# Walking a Minibinder Across an Alpha/Beta Hydrolase

The target is a predicted hydrolase of the alpha/beta superfamily, from Bacillota; the sequence shown may be one domain of it.

Target sequence: MVIKKDVLFTPANKTRGLHIYLPDNYNETNERYPVMYFFDGHNLFFDEDATYGKSWGLKDFLDGWGKDIIIVGLECGHEGNERLVEFCPYTFHGRFWGGTLNGTGHKTLQWMVSTLKPMIDLEYRTWPHREATGIAGSSMGGLMALCGAVCYNDCFSKAACVSSTVSPCMASVRRDIRSSSIQEDTRIYLSFGTEEAFLPDPSDPMKSLTAIHNLTVQKDLIERGVRTDLYCQIGGGHNEASWELQIPRFMDFLWR

Starting design, a 63-residue minibinder: EPIITMSDFDKLLKLADELVKENDDDFDFDDDDEDDDLFRLVSFLIVMKDYFSHNGTDEFKFF

The two are predicted to dock like this:
Amino acid sequence: MVIKKDVLFTPANKTRGLHIYLPDNYNETNERYPVMYFFDGHNLFFDEDATYGKSWGLKDFLDGWGKDIIIVGLECGHEGNERLVEFCPYTFHGRFWGGTLNGTGHKTLQWMVSTLKPMIDLEYRTWPHREATGIAGSSMGGLMALCGAVCYNDCFSKAACVSSTVSPCMASVRRDIRSSSIQEDTRIYLSFGTEEAFLPDPSDPMKSLTAIHNLTVQKDLIERGVRTDLYCQIGGGHNEASWELQIPRFMDFLWR
Amino acid sequence: EPIITMSDFDKLLKLADELVKENDDDFDFDDDDEDDDLFRLVSFLIVMKDYFSHNGTDEFKFF
């Protein structure tokens, strides 16, 4: 079942939506569940809630998956550049921005760790330890999930980083992987689609710019002892319909 | 109040892709060259793909 509720997002002093998936038998048992925090919660479960009218179909997958989990979907800000800024852990400089993009993604992640997670663990029957806690998202949300597992590894042991916006910030991403405290039980899924990839090579889908950067991130993570799965989705685009097809792969990798 | 539209973005992306493909040198984002205009343009367009895929609008307002 999916519950919609509001939470105070203190970094912006604004209300944000939560879309919370609970197992169908939640009210019939005393079981505790792992939790995965997922960016863009409004796009996860129902087409009528999704910005472009197509959800990830995550509810239908979870209802048939055979392992029970709680999903906490965090809805983004919808005004102006709120999502871009709040889901960006880095600063981008340059004339193409009209100035500096000062990302506040670390404030978002800090709020998730210090406020949202304790609230969820108090209200719902969770396993609150890091080994039962994951983070996931796509695009800028995928970059946020990667940053969460790398820079906040004492909280998040598992990440699904789908079509993540790593290419513009490779130096920052690589620095964070090298300098962070990351435990070797960590699992990180990385993916990109061939139809969204930058500078594609028609003879080899693994030679696009996007592929090269995801391979580099994977190699750095493996060097730190992280278990990884890197998936190149043949025919995949930068959209929820393509990402829906990846759910069985990353959910089995992260949680089984 | 400068604005870029989704139509402007698609044109710029196609042009950037053509410019990079016509270069004999390998294009590489893991070099820390902040003065490379082509690197900065491609980085901007990658982030704009995220923006136009999630914000439910066909316009972007510069900072």

Everything below, structures and binding effects alike, is computed: nobody has made or tested any of these binders.

## Helix 2 and the C-terminal tail

The first variant places tyrosine in place of Leu45, in helix 2 of the binder. Tyrosine at 45 vs. the running best, here the starting design (predicted binding): advantage to the running best. Leu45 only grazes the target's Phe198, whereas Tyr45 packs against it. Elsewhere, the binder's Asp30 gains a salt bridge with the target's Arg174, and Lys49 loses its packing on the target's His238. On paper that is more contact, not less, so the contacts do not explain the result. The starting design remains the running best.

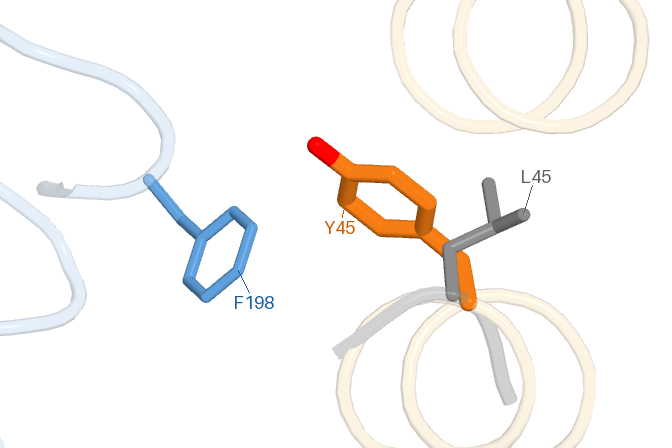
Tyrosine (orange) in place of Leu45 (gray) on the binder, with the target's Phe198 in blue. These views use one predicted model apiece and draw its polar contacts as dashes; the discussion ignores those that don't recur across predictions.

The next variant carries three substitutions: isoleucine in place of Asp37, isoleucine in place of Ser43 (both in helix 2), and tyrosine in place of Phe63, the binder's last residue. With all three, the binder is modelled to hold on to the target more loosely than the running best does. Asp37 had formed a salt bridge with the target's Arg95, and Ser43 had packed on Pro168. Phe63 had sat among Asn81, Leu84, Val85, Trp97 and Leu101, with a backbone-to-backbone hydrogen bond to Trp97. None of the three replacements is placed with confidence in the model. Isoleucine has no charge to offer Arg95, which may contribute, but the three effects cannot be separated. None is kept.

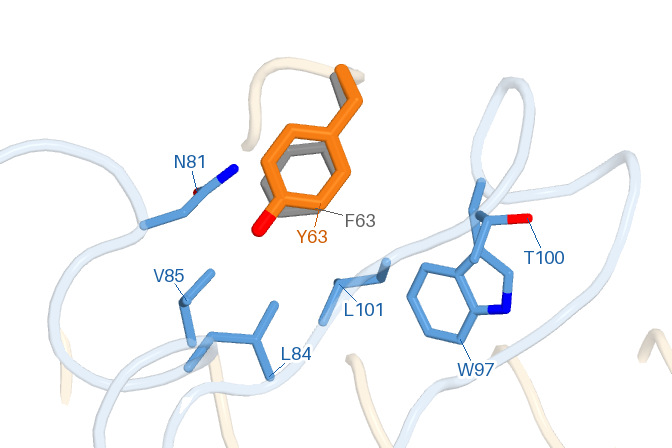
Tyrosine in place of Phe63 on the binder, near the target's Asn81, Leu84, Val85, Trp97, Thr100 and Leu101.

Now a single substitution: methionine in place of Phe62, in the C-terminal loop. With methionine here, the binder is expected to bind more tightly. Phe62 packs on the target's Phe96 and Trp97; Met62 keeps both and adds Gly98. Methionine is still nonpolar but slimmer and more flexible than phenylalanine, which may let it follow this surface more closely. Met62 is carried forward, and the design containing it becomes the running best.

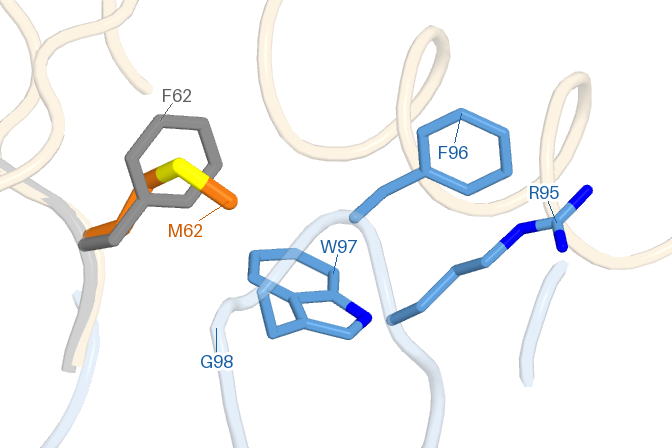
Methionine in place of Phe62 on the binder, near the target's Arg95, Phe96, Trp97 and Gly98.

## Asp50 and the packing face of helix 2

This variant has glutamine in place of Asp50, toward the end of helix 2. The substitution is predicted to weaken binding, and by a large margin. Asp50 forms a salt bridge with the target's Arg83, hydrogen bonds to Ser139 and to the backbone of Met140, and packs on both of those residues. Gln50 instead hydrogen bonds to Thr165 and packs on Thr165 and His238. The binder's Met48 and Lys49 also lose their packing on Trp97 and His238. The likely reason is charge: glutamine is polar but neutral, so it cannot form the salt bridge with Arg83. Asp50 stays.

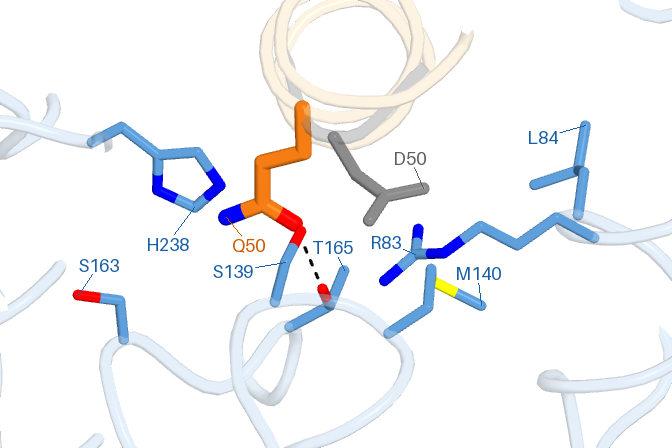
Glutamine in place of Asp50 on the binder, near the target's Arg83, Leu84, Ser139, Met140, Ser163, Thr165 and His238.

Three substitutions come together next: lysine in place of Met6 and alanine in place of Asp24, both in helix 1, and isoleucine in place of Val47, in helix 2. The triple variant vs. the running best (predicted binding): advantage to the variant. Positions 6 and 24 have no steady contact with the target before or after. Ile47 packs on the same three target residues as Val47 did, Phe92, Trp97 and Pro168, while the binder's Phe27 loses its packing on Leu199. Isoleucine is slightly larger than valine and may fill this nonpolar site better, but nothing here isolates it from its companions. All three substitutions are carried forward.

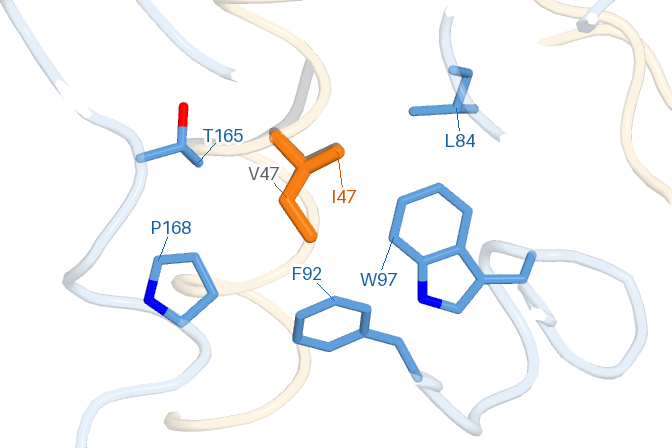
Isoleucine in place of Val47 on the binder, near the target's Leu84, Phe92, Trp97, Thr165 and Pro168.

## Helix 1 beside Phe198

Here asparagine is in place of Leu13 and histidine in place of Asp17, both in helix 1. With this pair, the binder is predicted to hold on to the target more tightly than the running best does. Leu13 had packed on the target's Phe198, and Asn13 only grazes it. Asp17 had lain lightly against Leu199, and His17 packs on Phe198 instead. Around them, the binder's Phe29 gains packing on Ile212 and a backbone hydrogen bond to His213, and Ile46 gains packing on Thr165. A side chain without a negative charge may suit the greasy Phe198 better than aspartate does, though the pair was only tried together. Both substitutions are carried forward.

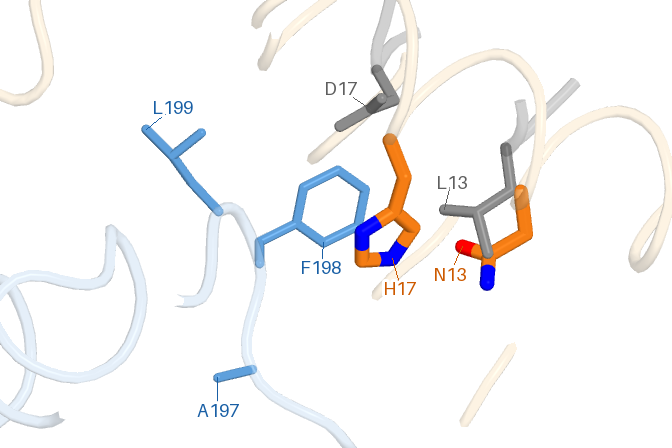
Histidine in place of Asp17 and asparagine in place of Leu13 on the binder, near the target's Ala197, Phe198 and Leu199.

## The first turns of helix 2

In this variant, glutamine takes the place of Arg40, in helix 2. With it, the binder is expected to bind just as tightly. Arg40 packs on the target's Phe96 but lies close to Arg95, which carries the same charge. Gln40 keeps the packing and removes the clash of charges. Meanwhile helix 1 shifts its contacts from Leu199 toward Pro200, and two of the binder's contacts with Asn81, from Phe60 and Lys61, disappear. The repulsion may simply have cost little. With no gain predicted, Arg40 stays.

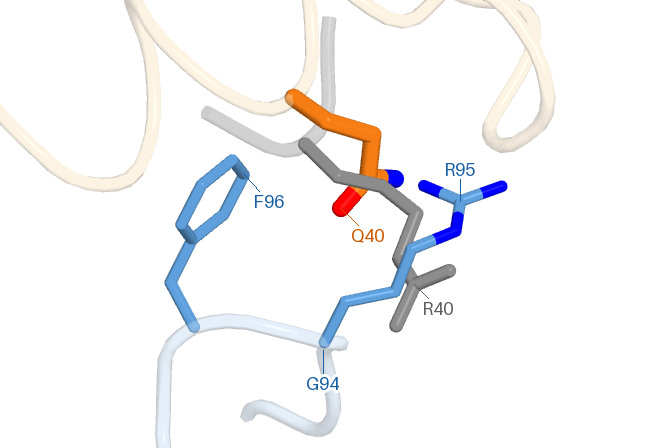
Glutamine in place of Arg40 on the binder, near the target's Gly94, Arg95 and Phe96.

Next, leucine in place of Ser43, a little further along helix 2. The substitution is predicted to have essentially no effect on binding. Ser43 packs on the target's Pro168; Leu43 packs on Pro168 and Ser167. Against that, Phe29 loses its backbone hydrogen bond to His213 and Ile46 its packing on Phe198, while helix 1 again moves toward the target's prolines. The larger nonpolar side chain is accommodated, and its added contact may be offset by those losses. Ser43 stays.

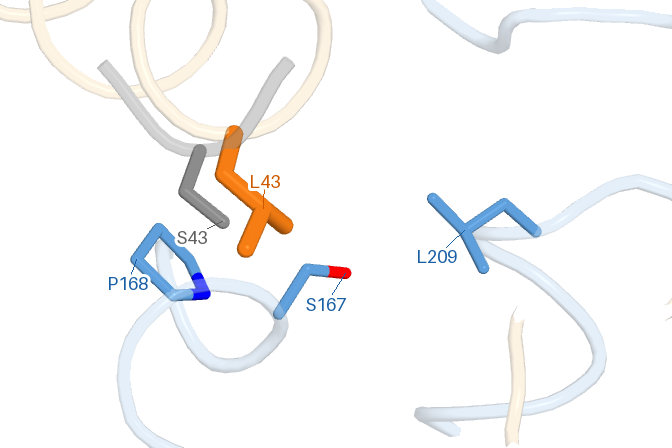
Leucine in place of Ser43 on the binder, near the target's Ser167, Pro168 and Leu209.

## Both helices together

This variant pairs tryptophan in place of Ala24, in helix 1, with methionine in place of Asp50, in helix 2. The pair vs. the running best (predicted binding): a large advantage to the running best. Ala24 barely meets the target's Leu199, while Trp24 packs on Leu199, Leu209 and Ile212. Met50 packs on Ser139, Met140, Thr165 and His238, but all the polar bonds of Asp50 are gone, including the salt bridge with Arg83. An uncharged side chain opposite Arg83 is the likelier culprit, given the result with glutamine, though tryptophan's share is unknown. Neither substitution is kept.

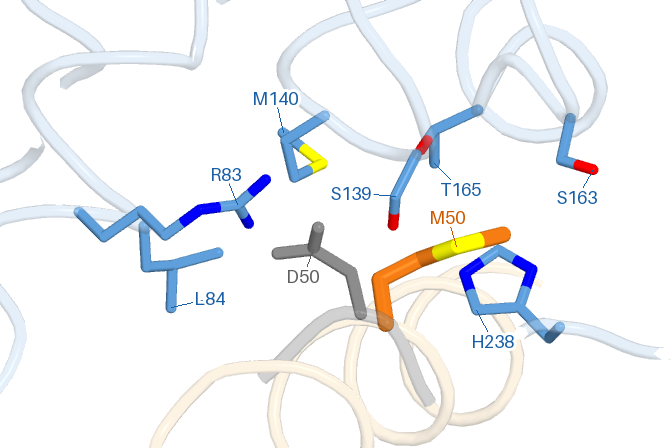
Methionine in place of Asp50 on the binder, near the target's Arg83, Leu84, Ser139, Met140, Ser163, Thr165 and His238.

Three substitutions follow: asparagine in place of His17 and arginine in place of Lys21, in helix 1, and threonine in place of Asn55, in the loop after helix 2. The binder is modelled to hold on to the target about as tightly as the running best does. Asn17 packs on the target's Phe198, just as His17 did. Arg21 packs on Pro200 and Pro202, where Lys21 had only skimmed Leu199. Thr55 keeps light contact with Thr51 and Tyr52 but leaves Gly80 and Arg83. Asparagine is neutral, like histidine in its usual form, which may be why it serves at 17. The running best is unchanged.

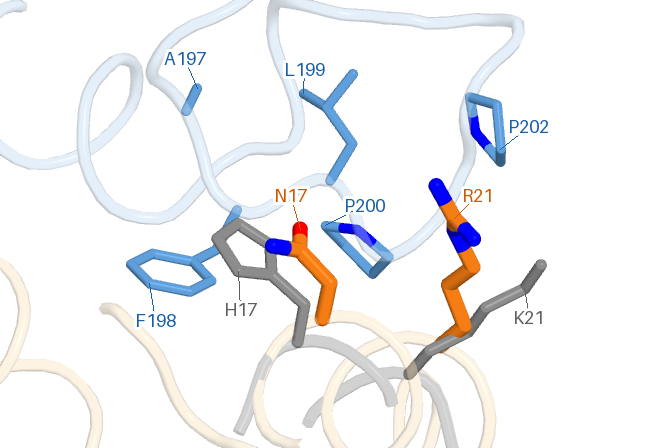
Asparagine in place of His17 and arginine in place of Lys21 on the binder, near the target's Ala197, Phe198, Leu199, Pro200 and Pro202.

The next variant combines leucine in place of Ser43 with arginine in place of Lys49, both in helix 2. With the two together, the binder is expected to bind just as tightly. Leu43 again packs on Ser167 and Pro168. Lys49 packs on the target's His238; Arg49 keeps that, hydrogen bonds to His238 and to the backbone of Glu196, and forms a salt bridge with Glu196. Losses elsewhere include Phe29's backbone hydrogen bond to His213 and Ile46's packing on Thr165. Arginine keeps the positive charge of lysine, which may be why the exchange is tolerated. Neither substitution is carried forward.

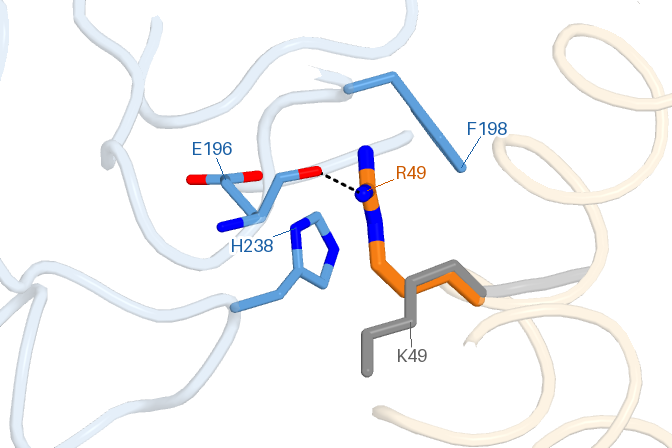
Arginine in place of Lys49 on the binder, near the target's Glu196, Phe198 and His238.

## The loop at Phe29 and its neighbors

Here valine is in place of Phe29, in the loop between the helices, with tryptophan in place of Phe44 and phenylalanine in place of Tyr51, both in helix 2. Together they are predicted to leave binding about where it was. Val29 keeps the packing on the target's Leu209 and Ile212 and the backbone hydrogen bond to His213. Trp44 still packs on Phe96 and Trp97 and adds a hydrogen bond to the backbone of Phe96. Phe51 touches Gly80 and Asn81 only lightly, much as Tyr51 did. The salt bridge between Asp37 and the target's Arg95 is lost. All three replacements stay largely nonpolar, which may be enough at these sites. The running best stands.

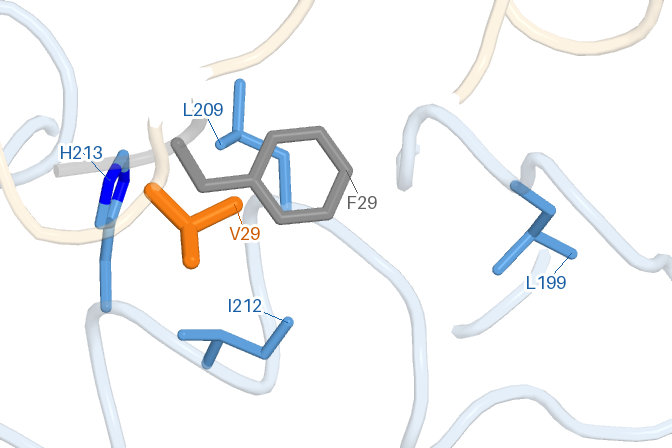
Valine in place of Phe29 on the binder, near the target's Leu199, Leu209, Ile212 and His213.

## Val20 and the end of helix 2

This variant has phenylalanine in place of Val20, in helix 1, and tyrosine in place of Lys49 and tryptophan in place of Ser53, in helix 2. The trio vs. the running best (predicted binding): a large advantage to the running best. Val20 packs on the target's Phe198 and Leu199; Phe20 keeps only Leu199. Tyr49 still packs on His238. Trp53 packs widely, on Tyr52, His238, Asn239 and Glu240, where Ser53 only brushed Tyr52 and His238. Bulky side chains may be hard to fit here despite the added contacts, but the trio cannot be untangled. None is kept.

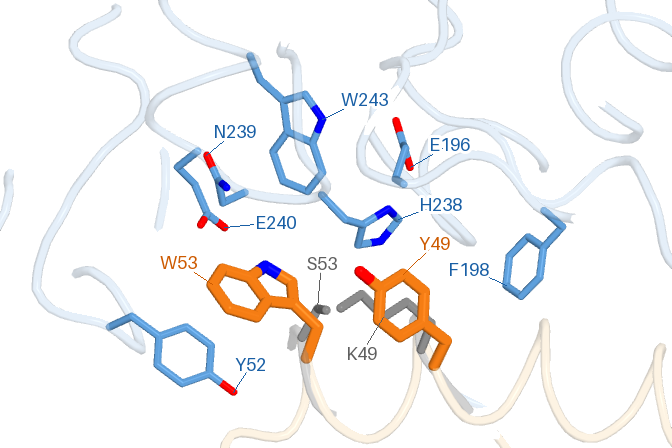
Tryptophan in place of Ser53 and tyrosine in place of Lys49 on the binder, near the target's Tyr52, Glu196, Phe198, His238, Asn239, Glu240 and Trp243.

The same two regions change again, with serine in place of Val20 and isoleucine in place of Ser53. This binder is modelled to hold on to the target far more loosely than the running best does. Ser20 still packs on the target's Phe198 and Leu199, and Ile53 gains packing on His238 and a backbone hydrogen bond to Tyr52. Ile46, however, loses Thr165 and Phe198, and Phe29 loses its backbone hydrogen bond to His213. Serine is small and polar, a poorer match for a greasy patch, but the contacts do not fully explain so large a drop. Val20 and Ser53 stay.

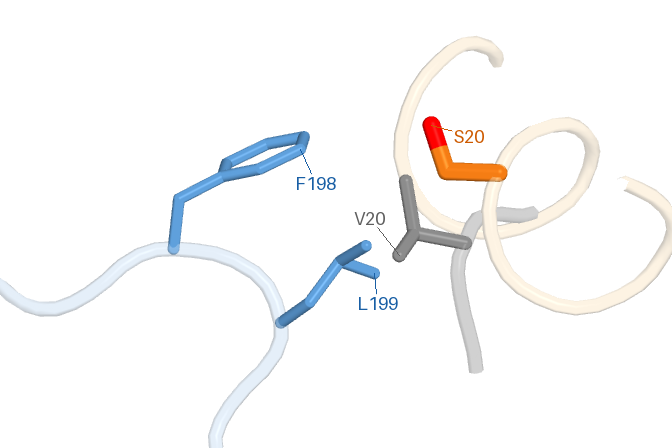
Serine in place of Val20 on the binder, near the target's Phe198 and Leu199.

## Leu41, Ile46 and Lys61

This variant has phenylalanine in place of Leu41 and alanine in place of Ile46, in helix 2, and arginine in place of Lys61, in the strand near the C-terminus. With these three, the binder is expected to bind less tightly. Phe41 packs on the target's Phe96, as Leu41 did. Ala46 keeps Pro168 and Phe198 but loses Thr165. Arg61 loses the backbone hydrogen bond to Asn81 that Lys61 made. His17 also loses its packing on Phe198, although Lys49 gains a salt bridge with Glu196. Alanine offers less nonpolar surface than isoleucine, one possible reason among the three. None is carried forward.

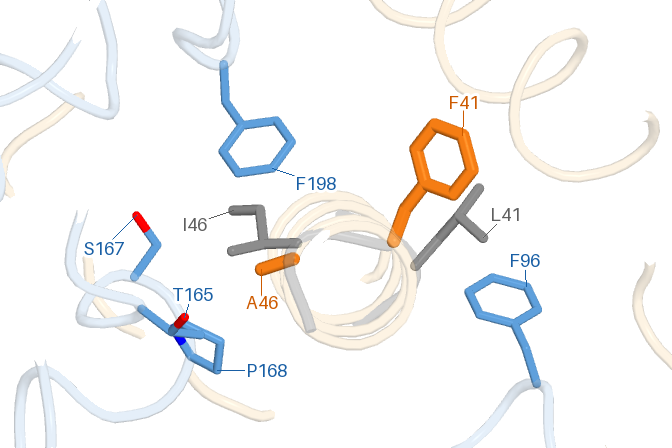
Alanine in place of Ile46 and phenylalanine in place of Leu41 on the binder, near the target's Phe96, Thr165, Ser167, Pro168 and Phe198.

## The overall best

The overall best is therefore the design with Lys6, Asn13, His17, Ala24, Ile47 and Met62. It is predicted to bind far better than the starting design.

Final design: EPIITKSDFDKLNKLAHELVKENADDFDFDDDDEDDDLFRLVSFLIIMKDYFSHNGTDEFKMF

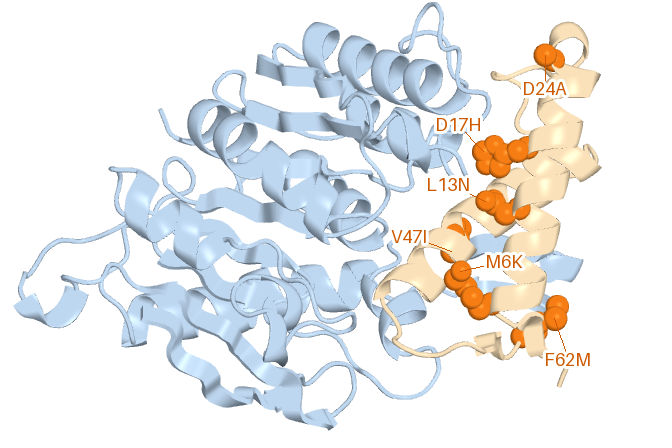
The whole final complex, with the target in pale blue, the binder in pale orange, and the side chains that differ from the start as orange spheres.

## What this target wants from a binder

The clearest demand is at position 50, where the predictions favor a negatively charged aspartate facing the target's Arg83, Ser139 and Met140. Neutral glutamine alone is predicted to cost a great deal, and methionine fares as badly in company with another change.

Around the target's Phe96, Trp97 and Pro168, the predictions favor nonpolar side chains: methionine at 62, an aromatic at 44, and isoleucine at 47, though that last preference was never isolated. Leucine at 45 is preferred to tyrosine. Position 43 accepts serine or leucine, and position 40 arginine or glutamine, with little predicted difference.

On helix 1, a neutral histidine or asparagine at 17 appears to suit the target's Phe198, and valine at 20 looks worth keeping. Both variants that changed Val20 also changed Ser53, and both fell sharply, so either position could be the sensitive one. At 29, valine seems to serve as well as phenylalanine, and at 49 a positive charge, lysine or arginine, is a safe choice.

What to avoid, on these predictions, is giving up the charge at 50, or altering 20 and 53 together. Nor is added contact a reliable guide: several variants gain packing or hydrogen bonds and are still predicted to bind less well.